# Mutating a minibinder against a STAS/SEC14 domain protein

The target is a STAS/SEC14 domain-containing protein from Burkholderiales, or possibly one domain of it. Its binding site is mostly helical, mixing small and hydrophobic residues with acidic ones.

Target sequence: MGFHVHWENRGVVKRYFGQVSAEELIAPVIATEADPRFDRLRYVINDFLDATSVTFTQADIDEIAACDIGAALTNPRIKVAVVVVQEDVIELVGRYIQASGMAYPTRVFPTIAQARAWVAEPSPGWPVTQL

Starting minibinder, 71 residues: GGRRRRRRRRQAIGRFQVRAFLLKALLESGDLDPESRAAHQKAFDVNMRLVEEEAAKLAADLANGDDDDDD

Predicted complex (target, then binder):
């Protein structure tokens, strides 16, 4: 059914709701990576708590991972948080991590508050992020 | 101004080209299985489309004679 992308000072929150298609997973990846604000990003939060279904193939996840391999060359310092309870989306995250070779640190959380706490943590060798 | 807009477009083109160059090198390595190869090809094509789009915008800006800096 849809998604909404919200830009913050150092982050992007992608909120998914209703029936989510593979195109709706892929399109915000391409759009955020093309945006000039991408260079200053330090985190992405993917919130699936309002999604009732997510439709994808392994090839769709592999495409996202390959895009992120390329993007990580130009901005390697992004934490990827996924807020999720649906088991099939948790398995999607595992596929993404494998296919991208962990290009970005990636973790799953059951709540947005936990995701926000994690992305606010200092990372070794990264600048201190104001969230 | 026009100079700042053209600089931003050249910077974007550069970013997309760097991403495309990496993906091309991985495609040429011969180490990707067919599924990974297809995914890398799609990601390469996306970044090359972005190069072409930004280059067209830059060319249009130059043809319009942006006001502030380059004659």
């Amino acid at each position: 059914m849809g998604f909404h992308v919200h830009w913050e000072n150092r982050g992007v929150v992608k909120r998914y709701f209703g029936q989510v298609s593979a195109e709706e997973l892929i399109a915000p990846v391409i759009a955020t990576e093309a945006d000039p604000r991408f260079d200053r990003l330090r985190y992405v939060i993917n919130d699936f708590l309002d999604a009732t279904s997510v439709t994808f193939t392994q090839a769709d996840i592999d495409e996202i991972a390959a895009c992120d391999i390329g993007a990580a060359l130009t901005n390697p310092r992004i934490k990827v948080a996924v807020v999720v309870v649906q088991e099939d989306v948790i398995e999607l995250v595992g596929r993404y991590i494998q296919a991208s070779g962990m290009a970005y640190p990636t973790r799953v959380f059951p709540t947005i508050a936990q995701a926000r706490a994690w992305v606010a943590e200092p990372s070794p060798g990264w600048p201190v992020t104001q969230l | 101004g026009g100079r700042r807009r053209r600089r931003r477009r050249r910077q974007a083109i550069g970013r997309f080209q760097v991403r495309a160059f990496l993906l091309k090198a991985l495609l040429e390595s011969g180490d990707l299985d067919p599924e990974s190869r297809a995914a890398h090809q799609k990601a390469f094509d996306v970044n090359m489309r972005l190069v072409e789009e930004e280059a067209a915008k830059l060319a249009a800006d130059l043809a319009n004679g942006d006001d502030d800096d380059d004659d």

The binder's first helix meets target residues including Glu33, Asp39, Leu73 and Thr74, while its second lies against target Asp62, Glu63, Ala66 and Cys67. All structures and outcomes here are computational predictions, not assay measurements. Each candidate mutates the parent sequence, meaning the best binder so far.

## Leu22→Met/Lys42→Arg

What does a conservative mutation in each helix do? The pair is expected to reduce affinity sharply. Met22 keeps leucine's contact with target Leu73 but loses Ile69. Arg42 stays against target Glu63, adding a salt bridge to it and a hydrogen bond to the Ala59 backbone. These contacts don't explain so large a drop.

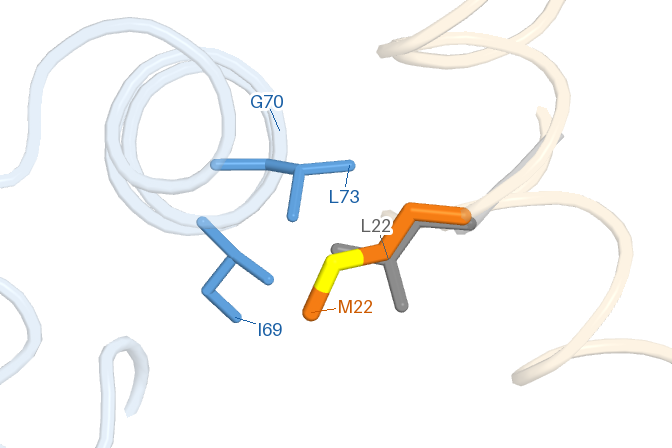
Leu22→Met near target Ile69, Gly70 and Leu73, with the old side chain gray, the new one orange and target residues blue. Each close-up shows one of several predicted models, with close polar atoms joined by dashes; the text counts only contacts that most of the models share.

## Val18→Ile

Does an extra carbon matter here? Predicted affinity hardly moves, so the parent sequence stays. Valine touches target Leu73, and isoleucine also reaches Thr74, to no evident benefit.

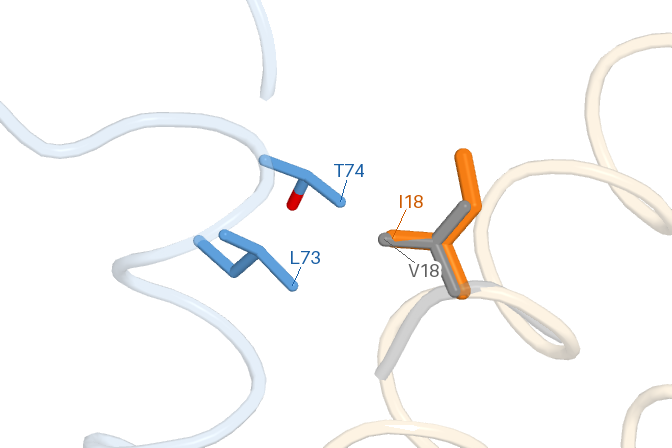
Val18→Ile beside target Leu73 and Thr74.

## Arg19→Ala

What if this arginine shrinks to alanine? The candidate underperforms badly in silico. Arg19 lies against target Glu33, Gly70, Ala71 and Thr74, hydrogen bonding to Thr74 and the Glu33 backbone. Alanine only grazes target Ala66 and Cys67, and the binder shifts, shedding second-helix contacts. The arginine probably anchors the interface.

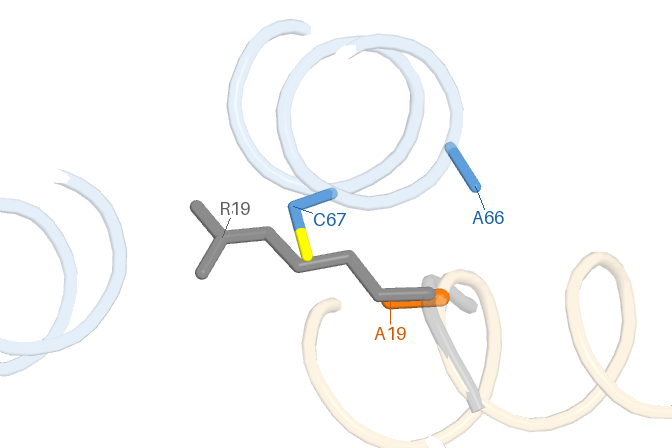
Arg19→Ala near target Ala66 and Cys67, with the old binder superimposed on the new pose.

## Ala43→Glu

How does a negative charge fare here? It is expected to reduce affinity. Alanine nestles against target Ala66 and Cys67, whereas glutamate finds no lasting partner and the binder docks differently. A carboxylate plausibly suits neither this nonpolar patch nor the nearby acids.

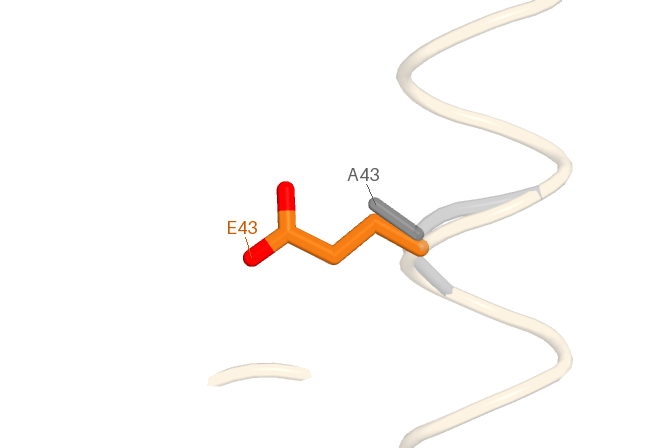
Ala43→Glu, with the old binder superimposed on the new pose and no target residue close enough to draw.

## His40→Trp

What comes of a double ring at position 40? Tryptophan underperforms in silico. Like histidine it touches target Ala66, while binder Arg19 loses its packing against target Thr74. The bulk may be awkward, but the contacts leave the cause unclear.

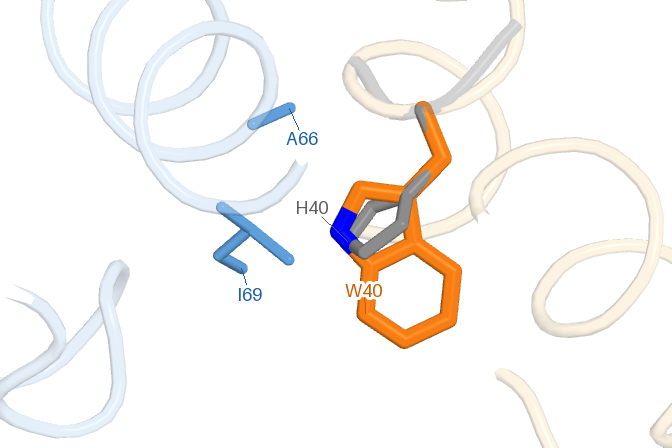
His40→Trp beside target Ala66 and Ile69.

## Leu23→Phe/Leu50→Ala

What if one leucine grows and another shrinks? A large loss of affinity is expected. In the parent sequence, Leu23 brushes target Ala66 and Leu50 rests on target Ala34. The candidate cannot be placed reliably, so crowding at one position and lost packing at the other are only guesses.

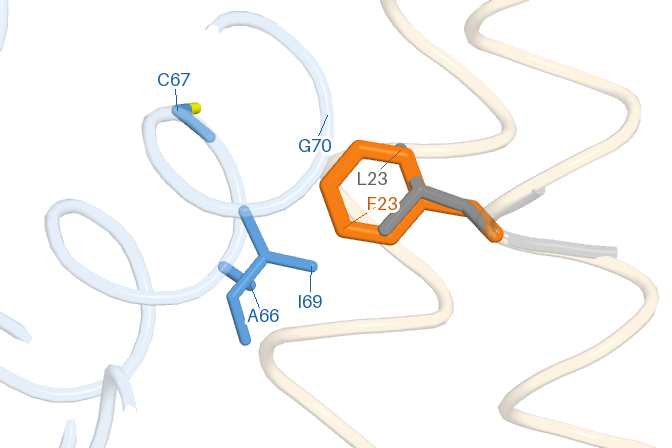
Leu23→Phe overlaid on the parent's pose, near target Ala66, Cys67, Ile69 and Gly70.

## Arg15→Leu/Ala43→Phe

Does a more hydrophobic face change things? It comes out about level in silico and is not kept. Leu15 trades arginine's salt bridge with target Asp39 for contact with Ala34. Phe43 keeps target Ala66 and swaps Cys67 for Ile69. The binder shifts, and gains and losses may cancel.

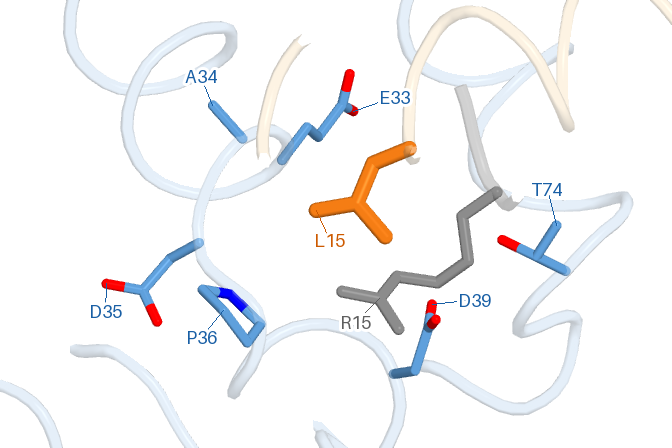
Arg15→Leu near target Glu33, Ala34 and Asp39.

## His40→Phe

How does phenylalanine compare with histidine? Expected affinity is essentially unchanged, and histidine stays. The new ring keeps target Ala66 and adds Ile69, perhaps fitting more easily than the larger tryptophan.

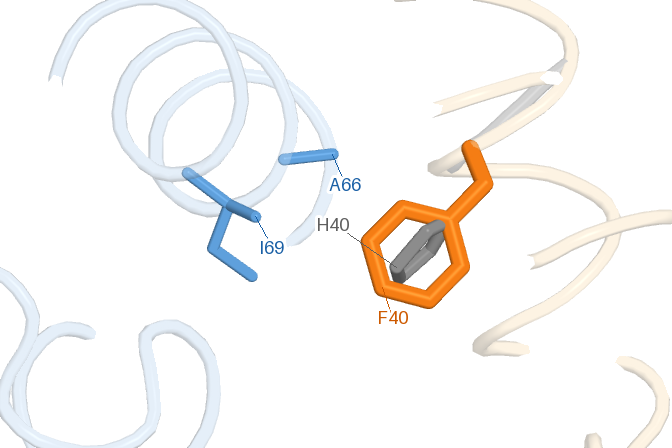
His40→Phe beside target Ala66 and Ile69.

## Arg19→Lys/Leu22→Phe

What about a different positive residue, paired with an aromatic one? This candidate strongly underperforms in silico. Lys19 loses arginine's hydrogen bonds and settles on target Ala66 and Cys67, while Phe22 keeps target Ile69 but exchanges Leu73 for Ala66. The binder shifts and sheds the same second-helix contacts as with Arg19→Ala. Charge alone seems insufficient at position 19, though Phe22 may contribute to the drop.

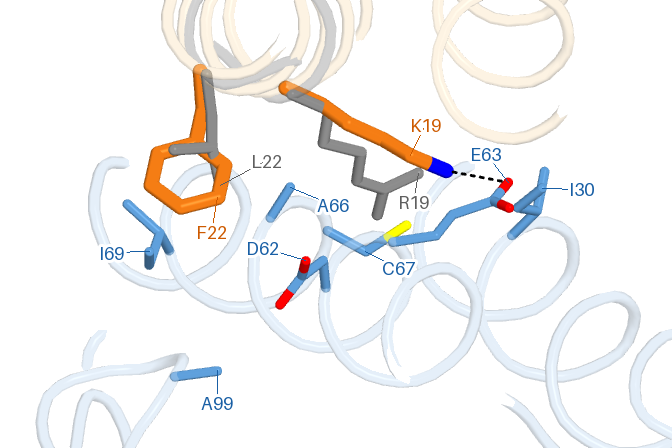
Arg19→Lys/Leu22→Phe near target Ala66, Cys67 and Ile69, with the old binder superimposed on the new pose.

## Gln11→Asn/Val18→Arg

What do a shorter amide and an added arginine bring? Together they are expected to enhance affinity, and both enter the parent sequence. Neither amide at position 11 contacts the target consistently. Arg18 only skims target Leu73 and Thr74, where valine sat against Leu73, and binder Arg19 loses packing against target Thr74. The contacts don't explain the gain. Extra positive charge may suit the acidic site, but neither mutation is tested alone.

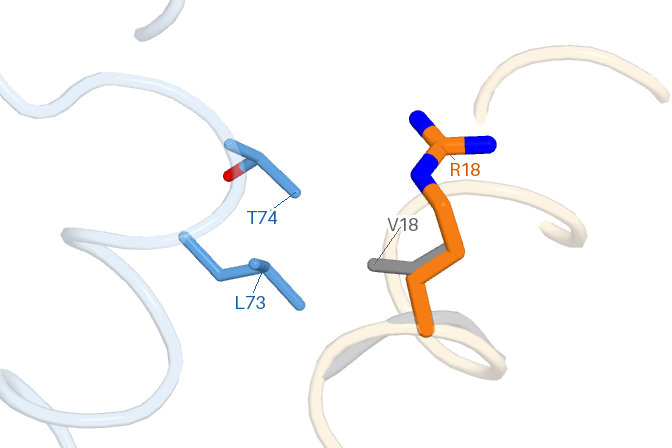
Val18→Arg beside target Leu73 and Thr74.

## Arg19→Leu/Ala43→Tyr

How do leucine and tyrosine fare together? They are expected to reduce affinity greatly. No dependable pose emerges to compare with Arg19's bonds to target Glu33 and Thr74, or Ala43's fit against target Ala66 and Cys67. Leucine's side chain cannot hydrogen bond, a likely cause, although tyrosine's bulk may also matter.

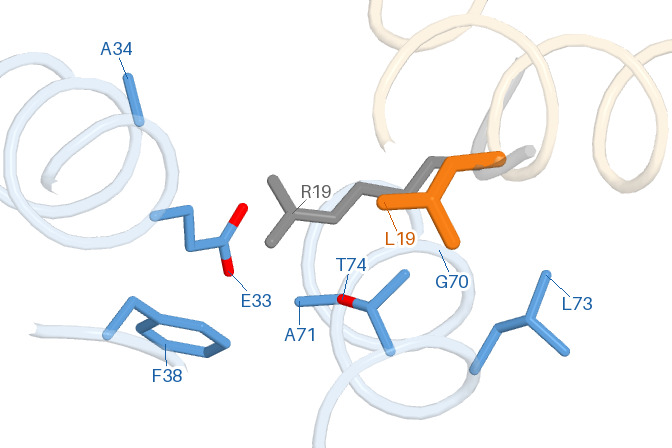
Arg19→Leu overlaid on the parent's pose, near target Glu33, Gly70, Ala71 and Thr74.

## Lys42→Phe

What happens when a ring replaces this lysine? The candidate outperforms in silico and becomes the parent sequence. Lysine leans on target Glu63, whereas phenylalanine covers Asp62 and Ala66. The binder shifts, and its Arg15 gains a hydrogen bond to the target's Glu33 backbone, plus contact with Ala34 and Asp35.

Meanwhile, binder Leu22, Ala39 and His40 let go of target Ile69, Asp62 and Ala66, respectively. The benefit may come from burying nonpolar surface under the ring, from the new seating, or from both.

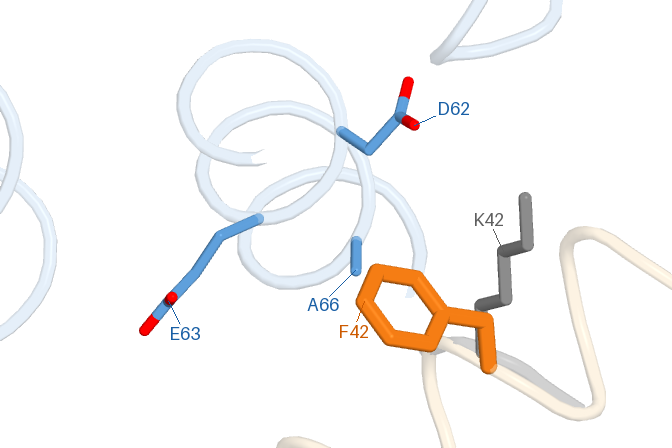
Lys42→Phe near target Asp62, Glu63 and Ala66, with the old binder superimposed on the new pose.

## Arg19→Val/Ala39→Ile

What is the effect of two branched hydrophobic residues? The pair underperforms in silico. Of arginine's target partners, Val19 retains only Gly70. Ile39 presses on target Ile69, which alanine scarcely reaches, and binder Leu26 loses target Leu73. The missing hydrogen bonds at position 19 are again the likeliest explanation.

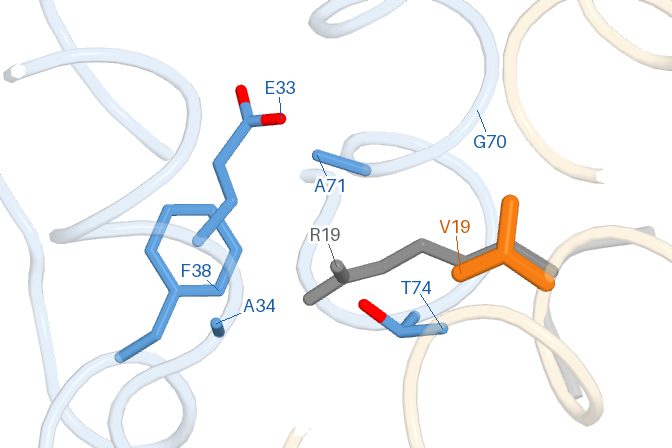
Arg19→Val near target Glu33, Gly70, Ala71 and Thr74.

## Leu22→Glu/Leu50→Ile

What if one leucine turns acidic and another changes its branching? Little change in affinity is expected, and the parent sequence stands. Position 22 still touches target Leu73, perhaps through glutamate's nonpolar stem, and position 50 still meets target Ile30.

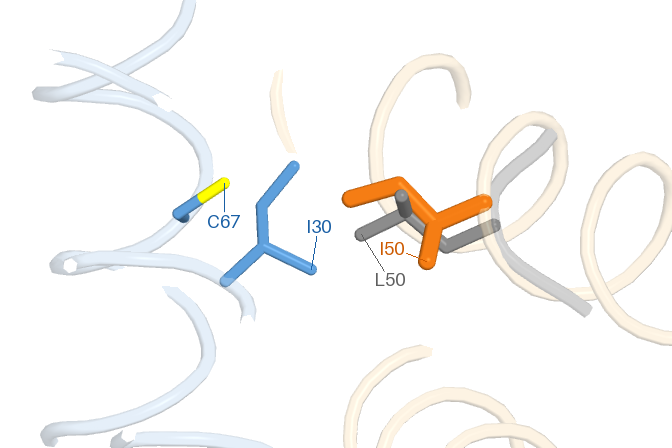
Leu50→Ile beside target Ile30 and Cys67.

## Phe16→Trp/Phe42→Tyr

Do larger aromatics make a difference? They roughly match the parent sequence in silico and are not adopted. Trp16 extends beyond target Ala34 to Ile30 and Glu33. Tyr42 covers target Asp62 and Ala66 as phenylalanine does, suggesting that the ring is what counts.

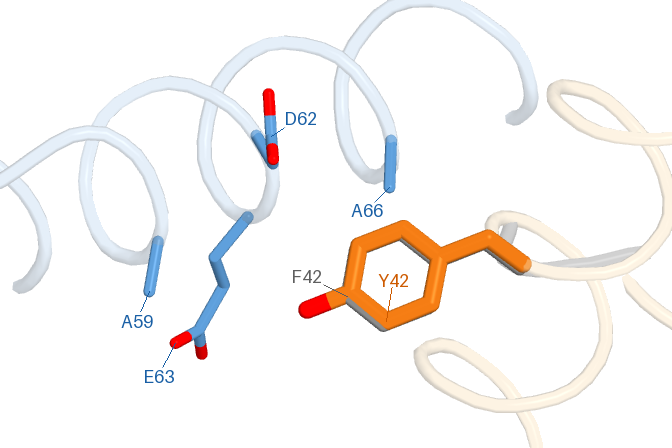
Phe42→Tyr near target Ala59, Asp62, Glu63 and Ala66.

## Arg15→Ala

What follows from trimming Arg15? Predicted affinity stays about the same, and arginine is retained. Alanine gives up the salt bridge with target Asp39 and the hydrogen bond to the Glu33 backbone, only grazing Glu33 and Ala34. Those polar bonds may barely repay the cost of displacing water.

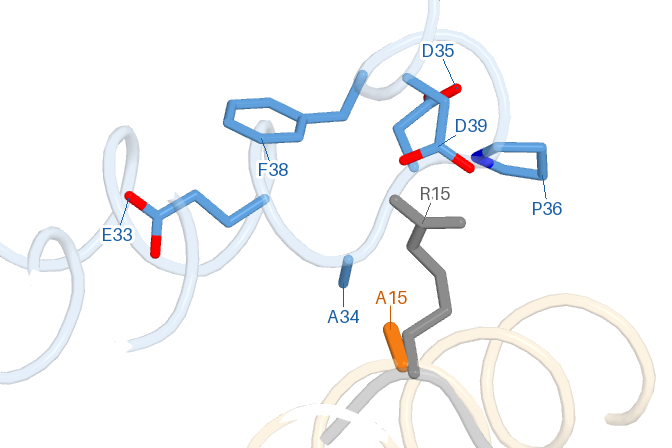
Arg15→Ala near target Glu33, Ala34, Asp35 and Asp39.

## The final design: Gln11→Asn/Val18→Arg/Lys42→Phe

The best design carries these three mutations. It far outperforms the starting binder in silico, and its interface is predicted with confidence.

Final sequence: GGRRRRRRRRNAIGRFQRRAFLLKALLESGDLDPESRAAHQFAFDVNMRLVEEEAAKLAADLANGDDDDDD

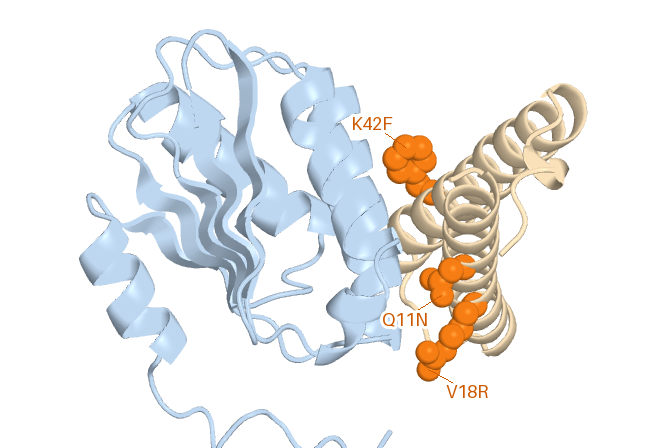
The final complex, with the target pale blue, the binder pale orange and the side chains that differ from the start as orange spheres.

## What this target wants from a binder

Above all, the predictions favor arginine at binder position 19, hydrogen bonded to target Thr74 and the Glu33 backbone. Every candidate lacking it underperforms, though only alanine is tested alone. Binder Arg15 also looks well connected, yet appears replaceable.

At binder position 42, they favor an aromatic ring over target Asp62 and Ala66. They also favor the binder's Asn11 and Arg18 as a pair. Around these positions, binder Leu22, Leu23 and Leu26 gather on target Leu73, while binder Ala43 and Val46 cover target Ala66.

The predictions argue against glutamate at binder position 43 and tryptophan at 40, and against the pairs Leu22→Met/Lys42→Arg and Leu23→Phe/Leu50→Ala. Simply touching more of the target, as binder Ile18 and Phe40 do, brings no clear predicted gain.